A glutamate on a helix, with a leucine beside it and a glutamine one turn along, marks the site examined here on a DUF3892 domain-containing protein from Bacillota. The binder is an antibody Fv.

Target sequence: MEKEQFVAVRRNSDGDLIAFKSNTGKEYDYETAKELCEQGLISNAQTFKGKGGGTYIRGIVDGDKDNNLSNLPTF

Starting design: VH: EVQLVESGGGLVQPGGSLRLSCAASGFTFDFYSMNWVRQAPGKGLEWVSWILGRSPLMYYADSVKGRFTISRDNAKNSLSLQMNSLRDEDTAVYYCARQRYLNGSSALDVWGQGTTVTVSS VL: DIQMTQSPSSVSASVGDRVTITCRASQGINNELAWYQQKPGKAPKFLIYAASTLESGVPSRFSGSGSGTDFTLTISSLQPEDFATYYCLQRYSVLLTFGGGTKVEIK

Folding the sequences together gives this model.
Amino acid sequence: MEKEQFVAVRRNSDGDLIAFKSNTGKEYDYETAKELCEQGLISNAQTFKGKGGGTYIRGIVDGDKDNNLSNLPTF
Amino acid sequence: EVQLVESGGGLVQPGGSLRLSCAASGFTFDFYSMNWVRQAPGKGLEWVSWILGRSPLMYYADSVKGRFTISRDNAKNSLSLQMNSLRDEDTAVYYCARQRYLNGSSALDVWGQGTTVTVSS
Amino acid sequence: DIQMTQSPSSVSASVGDRVTITCRASQGINNELAWYQQKPGKAPKFLIYAASTLESGVPSRFSGSGSGTDFTLTISSLQPEDFATYYCLQRYSVLLTFGGGTKVEIK
């Protein structure tokens, strides 16, 4: 079984990411997805601190650029 | 001192049920995913199940899926394994283990001493 | 599921010998492999994570190597307290799997 990675995202009416779908077909709400990232279980995403001090999910930074999860298809 | 103490093992007949508990102390329990691992007499280690620290997400080995349910009570620092429809092959020592994320990898870093489940007629 | 094939299943060795244990994954797991030591009647003891990084307090005679599918645990000079069974564990998948174990016993 392949390591899980996020392959699709869901947005609310304000454009915020609220859910993720993995390559296994499983769907995760934001808080579960965040905890999986904190545990190192998602290969293409990590957590970071935002401007207000909250912890958020973003794509893993490779050497030359950030991966942008917003570019993933929606579901 | 980080400690995990399993309890609830015993003798049970095939088709029966048993609930195992694991008491955790010495660390912030809901920061860590928790695992059950078992070892049949004279055999190797077999992973059974794990549960995330705060989110209701659980994973099971195929051999126990549908029969076993992992749960945790973060207010009581307690991990549980409900085992239903027990079979002879479920006879084992059951270990509770803490999962720690370490430099881009994770491992089961702290183990209890185990509790023995015997399924026999 | 990712299958972990561990070899040999047992080895007889003398104090001072170099012992090598291998673990092979059925697919690439990067470096997401851990090693454990277990003595009879005891819980497993955590030795190595990320294939090659020793946990604090583990003697330097233990070393791990490998990435991808092929991994090795080496004990450079076997000591009396090293007679035990050793297990690899992959944590690349959300479904964890152990190798079958290698028993290191006195010759």

Every structure and binding effect here is computed, not measured. Binder residues are labelled heavy or light and numbered sequentially along each chain, not by an antibody scheme. Each design is made from, and compared with, the best so far, called the parent.

## Design 1: heavy 50 and 52

Incorporating heavy W50->G and heavy L52->Y is predicted to reduce affinity. In CDR-H2, one mutation removes a large aromatic side chain and the other replaces leucine with a bulkier phenol. Neither the start nor this variant has a reliable placement on the target, so contacts cannot explain the loss. The start remains the parent.

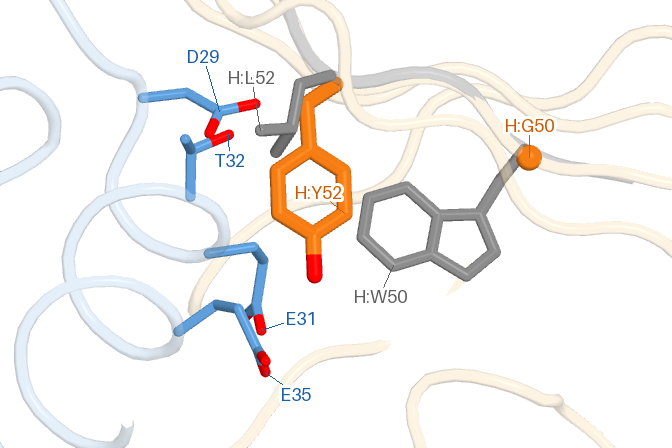
Heavy W50->G and L52->Y near target D29, E31, T32 and E35, with the old binder laid onto the new pose, old side chains in gray, new ones in orange and target residues in blue. The close-ups each come from a single predicted structure, whose polar contacts are dashed; the description keeps to bonds found in a majority of the models.

## Design 2: heavy 33

A CDR-H1 mutation, heavy S33->L, greatly strengthens predicted binding. With serine the Fv has no dependable pose; with leucine it settles onto the target, and the new side chain lies against target Q39. The longer, nonpolar leucine plausibly covers a part of the glutamine that serine cannot reach. This design becomes the parent.

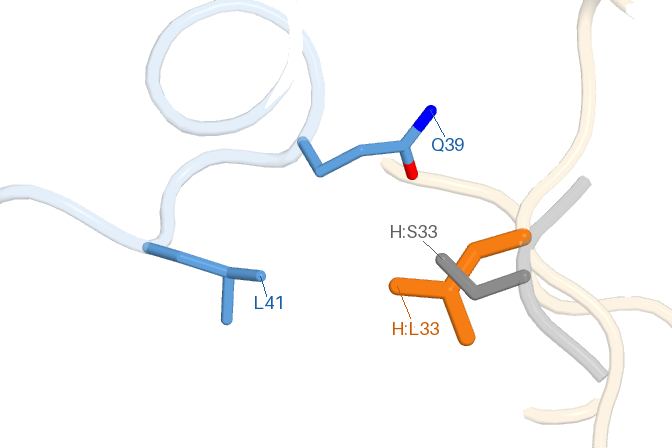
Heavy S33->L with target Q39 and L41.

## Design 3: light 27

Per the model, light Q27->L probably does not alter affinity. The CDR-L1 glutamine rests on target M1 and hydrogen-bonds to its backbone, whereas leucine has no polar side-chain group and only grazes it. This bond to the target's terminus appears to be worth little. The parent keeps its glutamine.

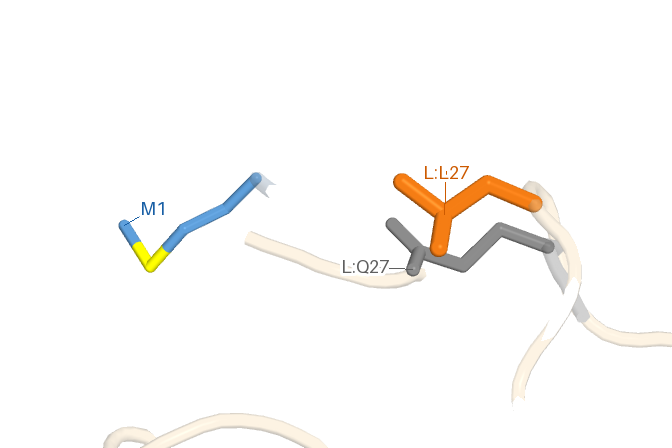
Light Q27->L with target M1.

## Design 4: heavy 52 and 54

Against the parent, heavy L52->R with heavy R54->V likely loses on binding by a wide margin. In the parent's CDR-H2, L52 lies against target E35 and L36. Heavy R54 rests on target E35, bonds to it through the backbone and forms a salt bridge with target E38.

The variant cannot be placed with confidence. Putting a charge into a packed spot and removing a salt bridge could each do harm, and their effects are not separated. Both mutations are dropped.

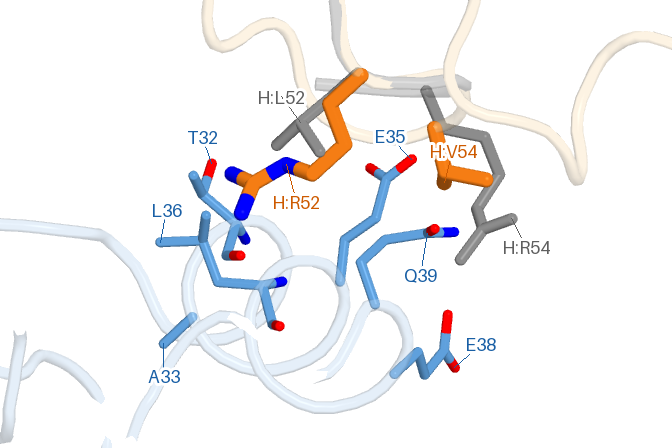
Heavy L52->R and R54->V laid onto the earlier design's pose, with target T32, A33, E35, L36, E38 and Q39.

## Design 5: heavy 57

Incorporating heavy L57->I is expected to boost affinity. This CDR-H2 leucine touches target Y28, T32 and L36, and isoleucine keeps only Y28 and T32. Elsewhere, heavy L52, Y59 and Y101 gain packing against target Q39, M1 and E38, respectively. Hydrogen bonds from heavy F31 to target Q39 and from light Q27 to target M1 disappear, as does the packing of light Y92 on target K3.

Isoleucine branches closer to the backbone and may seat the whole Fv a little differently, since the local contacts alone do not explain the gain. Heavy I57 is carried forward.

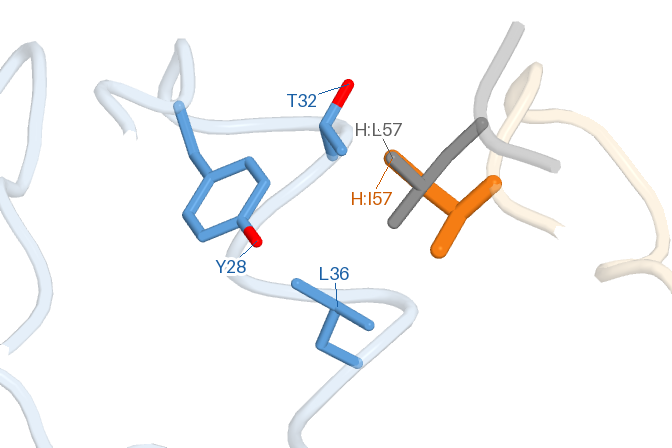
Heavy L57->I with target Y28, T32 and L36.

## Design 6: heavy 33

In CDR-H1, heavy L33->H sharply weakens predicted binding. Leucine sits against target Q39, but with histidine no trustworthy pose emerges. Serine also leaves the pose unresolved, which suggests that this position prefers an aliphatic side chain to a polar one, whether small or ring-shaped. The parent retains leucine.

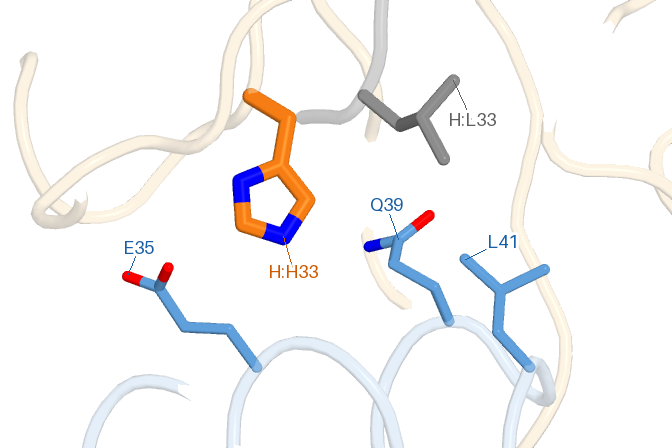
Heavy L33->H with target E35, Q39 and L41.

## Design 7: light 32

Per the model, light E32->Y probably lowers affinity. The CDR-L1 glutamate forms a salt bridge with target K3, which tyrosine replaces with a hydrogen bond and packing. Heavy F31 regains its backbone bond to target Q39, but heavy Y59, heavy Y101 and light V94 lose their packing on target M1, E38 and K3, respectively. A neutral contact seems a poor substitute for pairing with the lysine's charge. Glutamate stays.

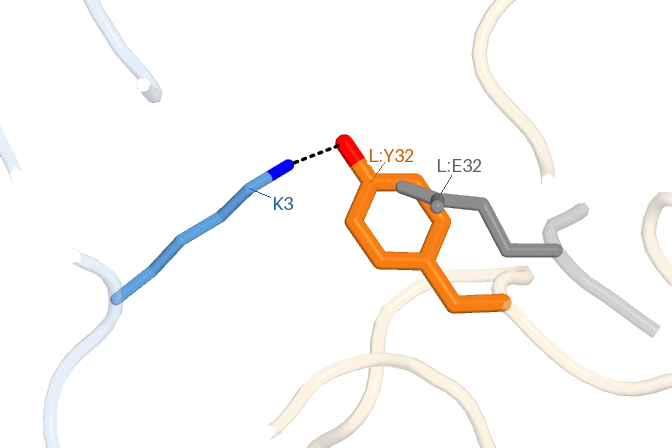
Light E32->Y with target K3.

## Design 8: heavy 106 and light 92

Against the parent, heavy S106->E with light Y92->F likely ties on predicted binding. Heavy 106, in CDR-H3, makes no lasting target contact as either residue. Light 92, in CDR-L3, only brushes target K3 with or without its hydroxyl, so there appears to be little at stake. Neither mutation is kept.

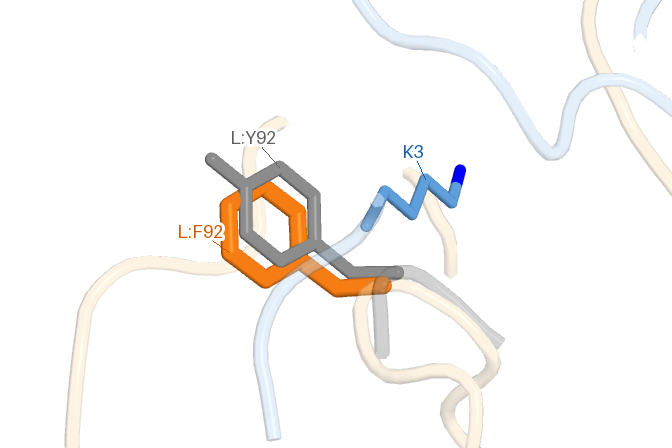
Light Y92->F with target K3.

## Design 9: heavy 31 and light 91

Incorporating heavy F31->K and light R91->H is predicted to raise affinity. In CDR-H1, phenylalanine scarcely reaches target Q39, while lysine makes a backbone hydrogen bond to it. In CDR-L3, arginine holds a positive charge near target K3, while the mostly neutral histidine makes a backbone hydrogen bond to that lysine.

Relief of charge repulsion and the new bonds may all help, though neither mutation can be credited alone. Both enter the parent.

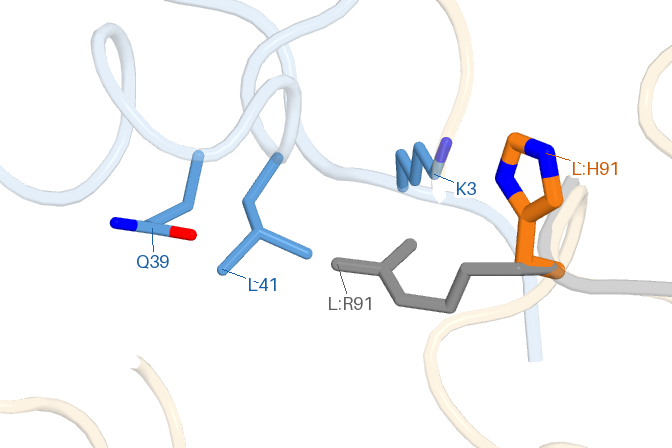
Light R91->H with target K3, Q39 and L41.

## Design 10: heavy 30 and 102

A pair in CDR-H1 and CDR-H3, heavy D30->S and heavy L102->P, weakens modelled binding. Aspartate has a glancing contact with target E35 that serine lacks here, and heavy 102 has no persistent contact before or after. These contacts hardly explain the loss, although proline might restrict the loop beside heavy Y101, which does meet the target. The parent stands.

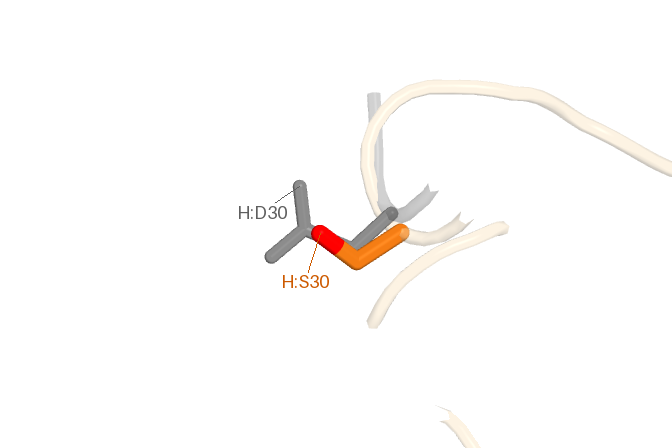
Heavy D30->S, with no target residue close enough to be drawn.

## Design 11: heavy 33 and light 92

Per the model, heavy L33->D with light Y92->W probably lowers affinity severely. The parent's leucine packs against target Q39 and its tyrosine skims target K3; the variant has no reliable pose. A charged group at heavy 33 is the likelier cause, given how serine and histidine fare there, but the bulky tryptophan may contribute. Both are discarded.

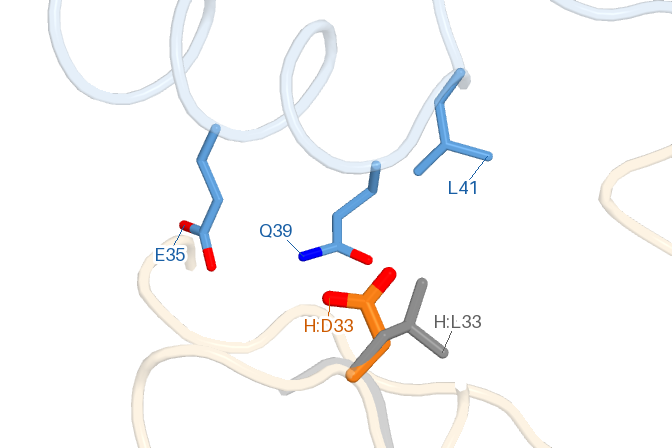
Heavy L33->D laid onto the earlier design's pose, with target E35, Q39 and L41.

## Design 12: heavy 30 and 55

Against the parent, heavy D30->S with heavy S55->A is computed to tie on binding. Heavy 30 grazes target E35 either way. In CDR-H2, alanine loses the serine's side-chain hydrogen bond to target E35 but keeps the backbone bond and the packing on target T32. Heavy I57 shifts from target T32 to Y28 and L36.

The hydroxyl at heavy 55 therefore looks dispensable. The tie also points to proline as the likelier liability in design 10, which shares heavy D30->S. The parent is unchanged.

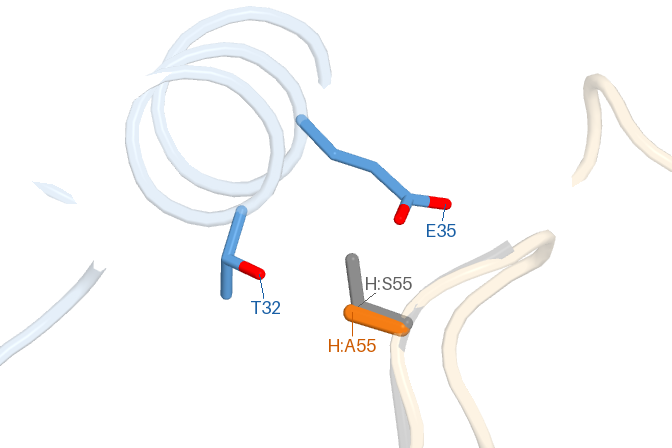
Heavy S55->A with target T32 and E35.

## Design 13: heavy 57

Incorporating heavy I57->N is expected to reduce affinity greatly. Isoleucine presses on target T32, whereas asparagine makes only faint contact with target K26, Y28, T32 and L36. Heavy Y59 leaves target M1 to bond with E4 and lie against K26, and light Y92 gains packing on target K3. Heavy L52 loses target Q39, and light H91 loses its bond to target K3.

An amide of similar size apparently cannot replace nonpolar packing here, and the new contacts do not compensate. Isoleucine stays.

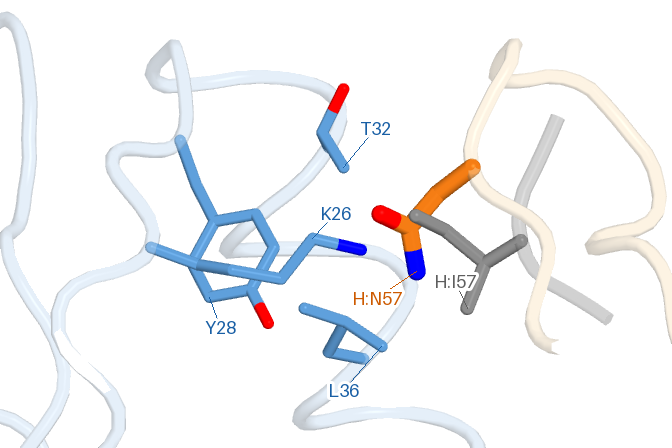
Heavy I57->N with target K26, Y28, T32 and L36.

## Design 14: heavy 50 and 57

Two CDR-H2 mutations, heavy W50->L and heavy I57->F, greatly weaken predicted binding. Tryptophan reaches target L41, but the smaller leucine holds no stable contact. Phenylalanine packs against target Y28 as well as T32. Heavy S55 gains a hydrogen bond to target T32, and light Y92 and V94 gain packing on target K3 and L41. Meanwhile, heavy L52 loses target Q39, heavy Y59 loses target M1, and light H91 loses its bond to target K3.

Both replacements are hydrophobic, so size and shape are the probable issue, at either position or both. Neither is kept.

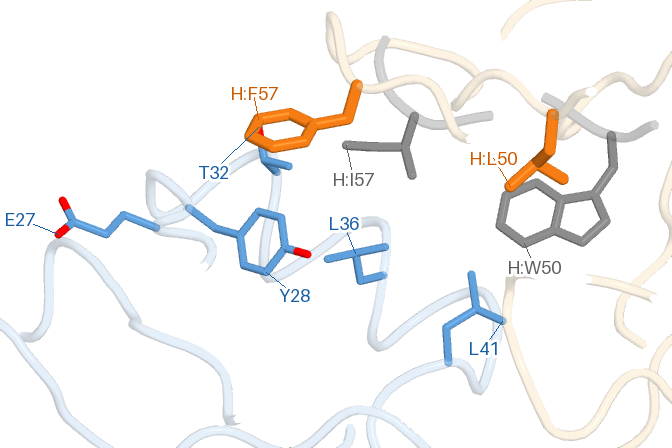
Heavy W50->L and I57->F with target E27, Y28, T32, L36 and L41.

## Design 15: heavy 53 and 55

Per the model, heavy G53->R with heavy S55->R probably lowers affinity. Heavy 53 trades its backbone bond to target E35 for a salt bridge with E38. Heavy R55 forms a salt bridge with target D29, hydrogen-bonds to T32 and lies along E31, T32 and E35, keeping the backbone bond to E35 but not the serine's side-chain bond. Heavy I57, light Q27 and light Y92 pick up contacts with target Y28, M1 and K3, respectively.

However, heavy R54 loses its salt bridge with target E38, and heavy K31 and L52 both lose their hold on target Q39. Although this helix is acidic, extra arginines in CDR-H2 seem to displace existing interactions. The parent stands.

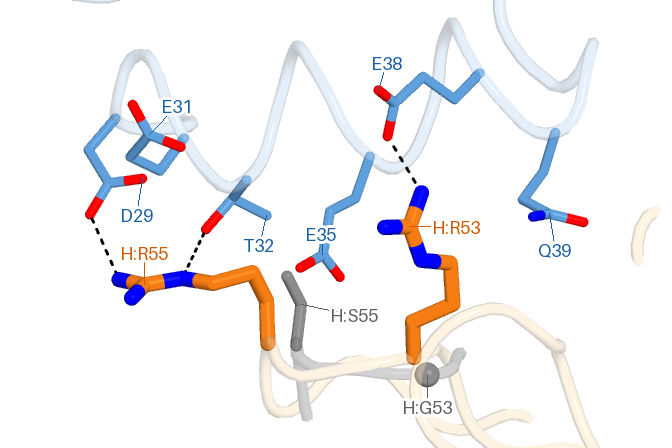
Heavy G53->R and S55->R with target D29, E31, T32, E35, E38 and Q39.

## Design 16: heavy 30 and light 92

Against the parent, heavy D30->T with light Y92->R likely ties on modelled binding. Before and after, heavy 30 only skims target E35 and light 92 only skims target K3. Both positions are probably too peripheral for the changes in charge to matter. Neither mutation is carried forward.

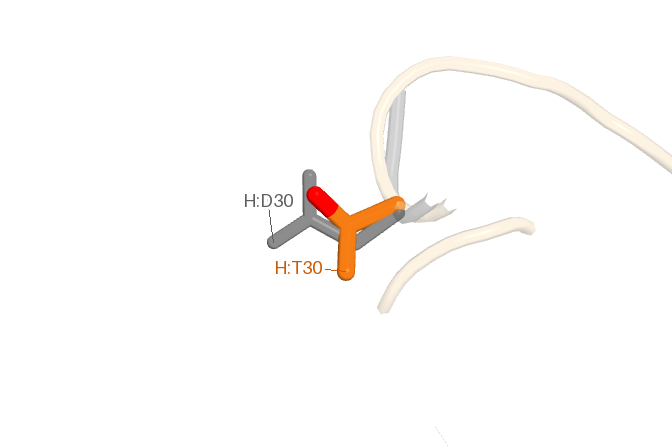
Heavy D30->T, with no target residue near enough to be drawn.

## The best design and what the target favors

Design 9 ranks best, with predicted binding far better than the start's. It carries heavy F31->K, heavy S33->L, heavy L57->I and light R91->H.

Final design: VH: EVQLVESGGGLVQPGGSLRLSCAASGFTFDKYLMNWVRQAPGKGLEWVSWILGRSPIMYYADSVKGRFTISRDNAKNSLSLQMNSLRDEDTAVYYCARQRYLNGSSALDVWGQGTTVTVSS VL: DIQMTQSPSSVSASVGDRVTITCRASQGINNELAWYQQKPGKAPKFLIYAASTLESGVPSRFSGSGSGTDFTLTISSLQPEDFATYYCLQHYSVLLTFGGGTKVEIK

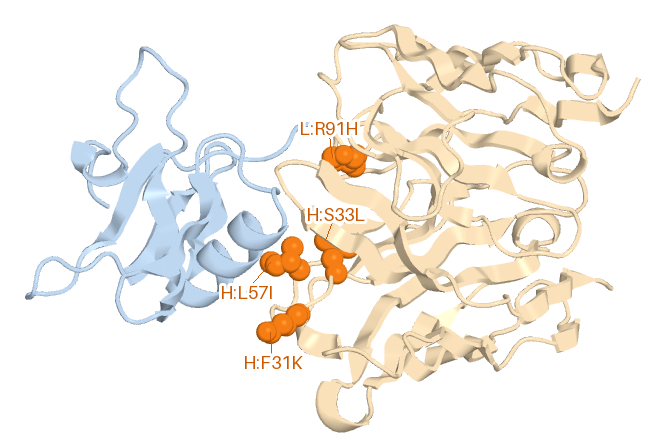
The whole final complex, with the target in pale blue, the binder in pale orange and the side chains that differ from the start as orange spheres.

The predictions favor well-fitted nonpolar side chains along the target helix. The clearest cases are leucine at heavy 33, against target Q39, and isoleucine at heavy 57, against target T32. Paired mutations also support keeping heavy W50 on target L41 and heavy L52 across target E35, L36 and Q39. Heavy G53, R54 and S55 hold target E35 through backbone hydrogen bonds, with that one arginine pairing with target E38. Heavy K31 adds a backbone bond to target Q39, and heavy Y101 covers target E38 to G40.

At the target's N-terminus, the model favors an acid at light 32 to pair with target K3 and, less certainly, histidine over arginine at light 91. Light S93, V94 and L95 and heavy Y59 surround target M1. Heavy 30, heavy 106, light 27 and light 92 appear more tolerant of change.

The predictions argue against polar residues at heavy 33 or 57 and against losing the charge at light 32. On the evidence of paired changes, they also disfavor shrinking heavy W50, crowding CDR-H2 with arginines and placing proline at heavy 102.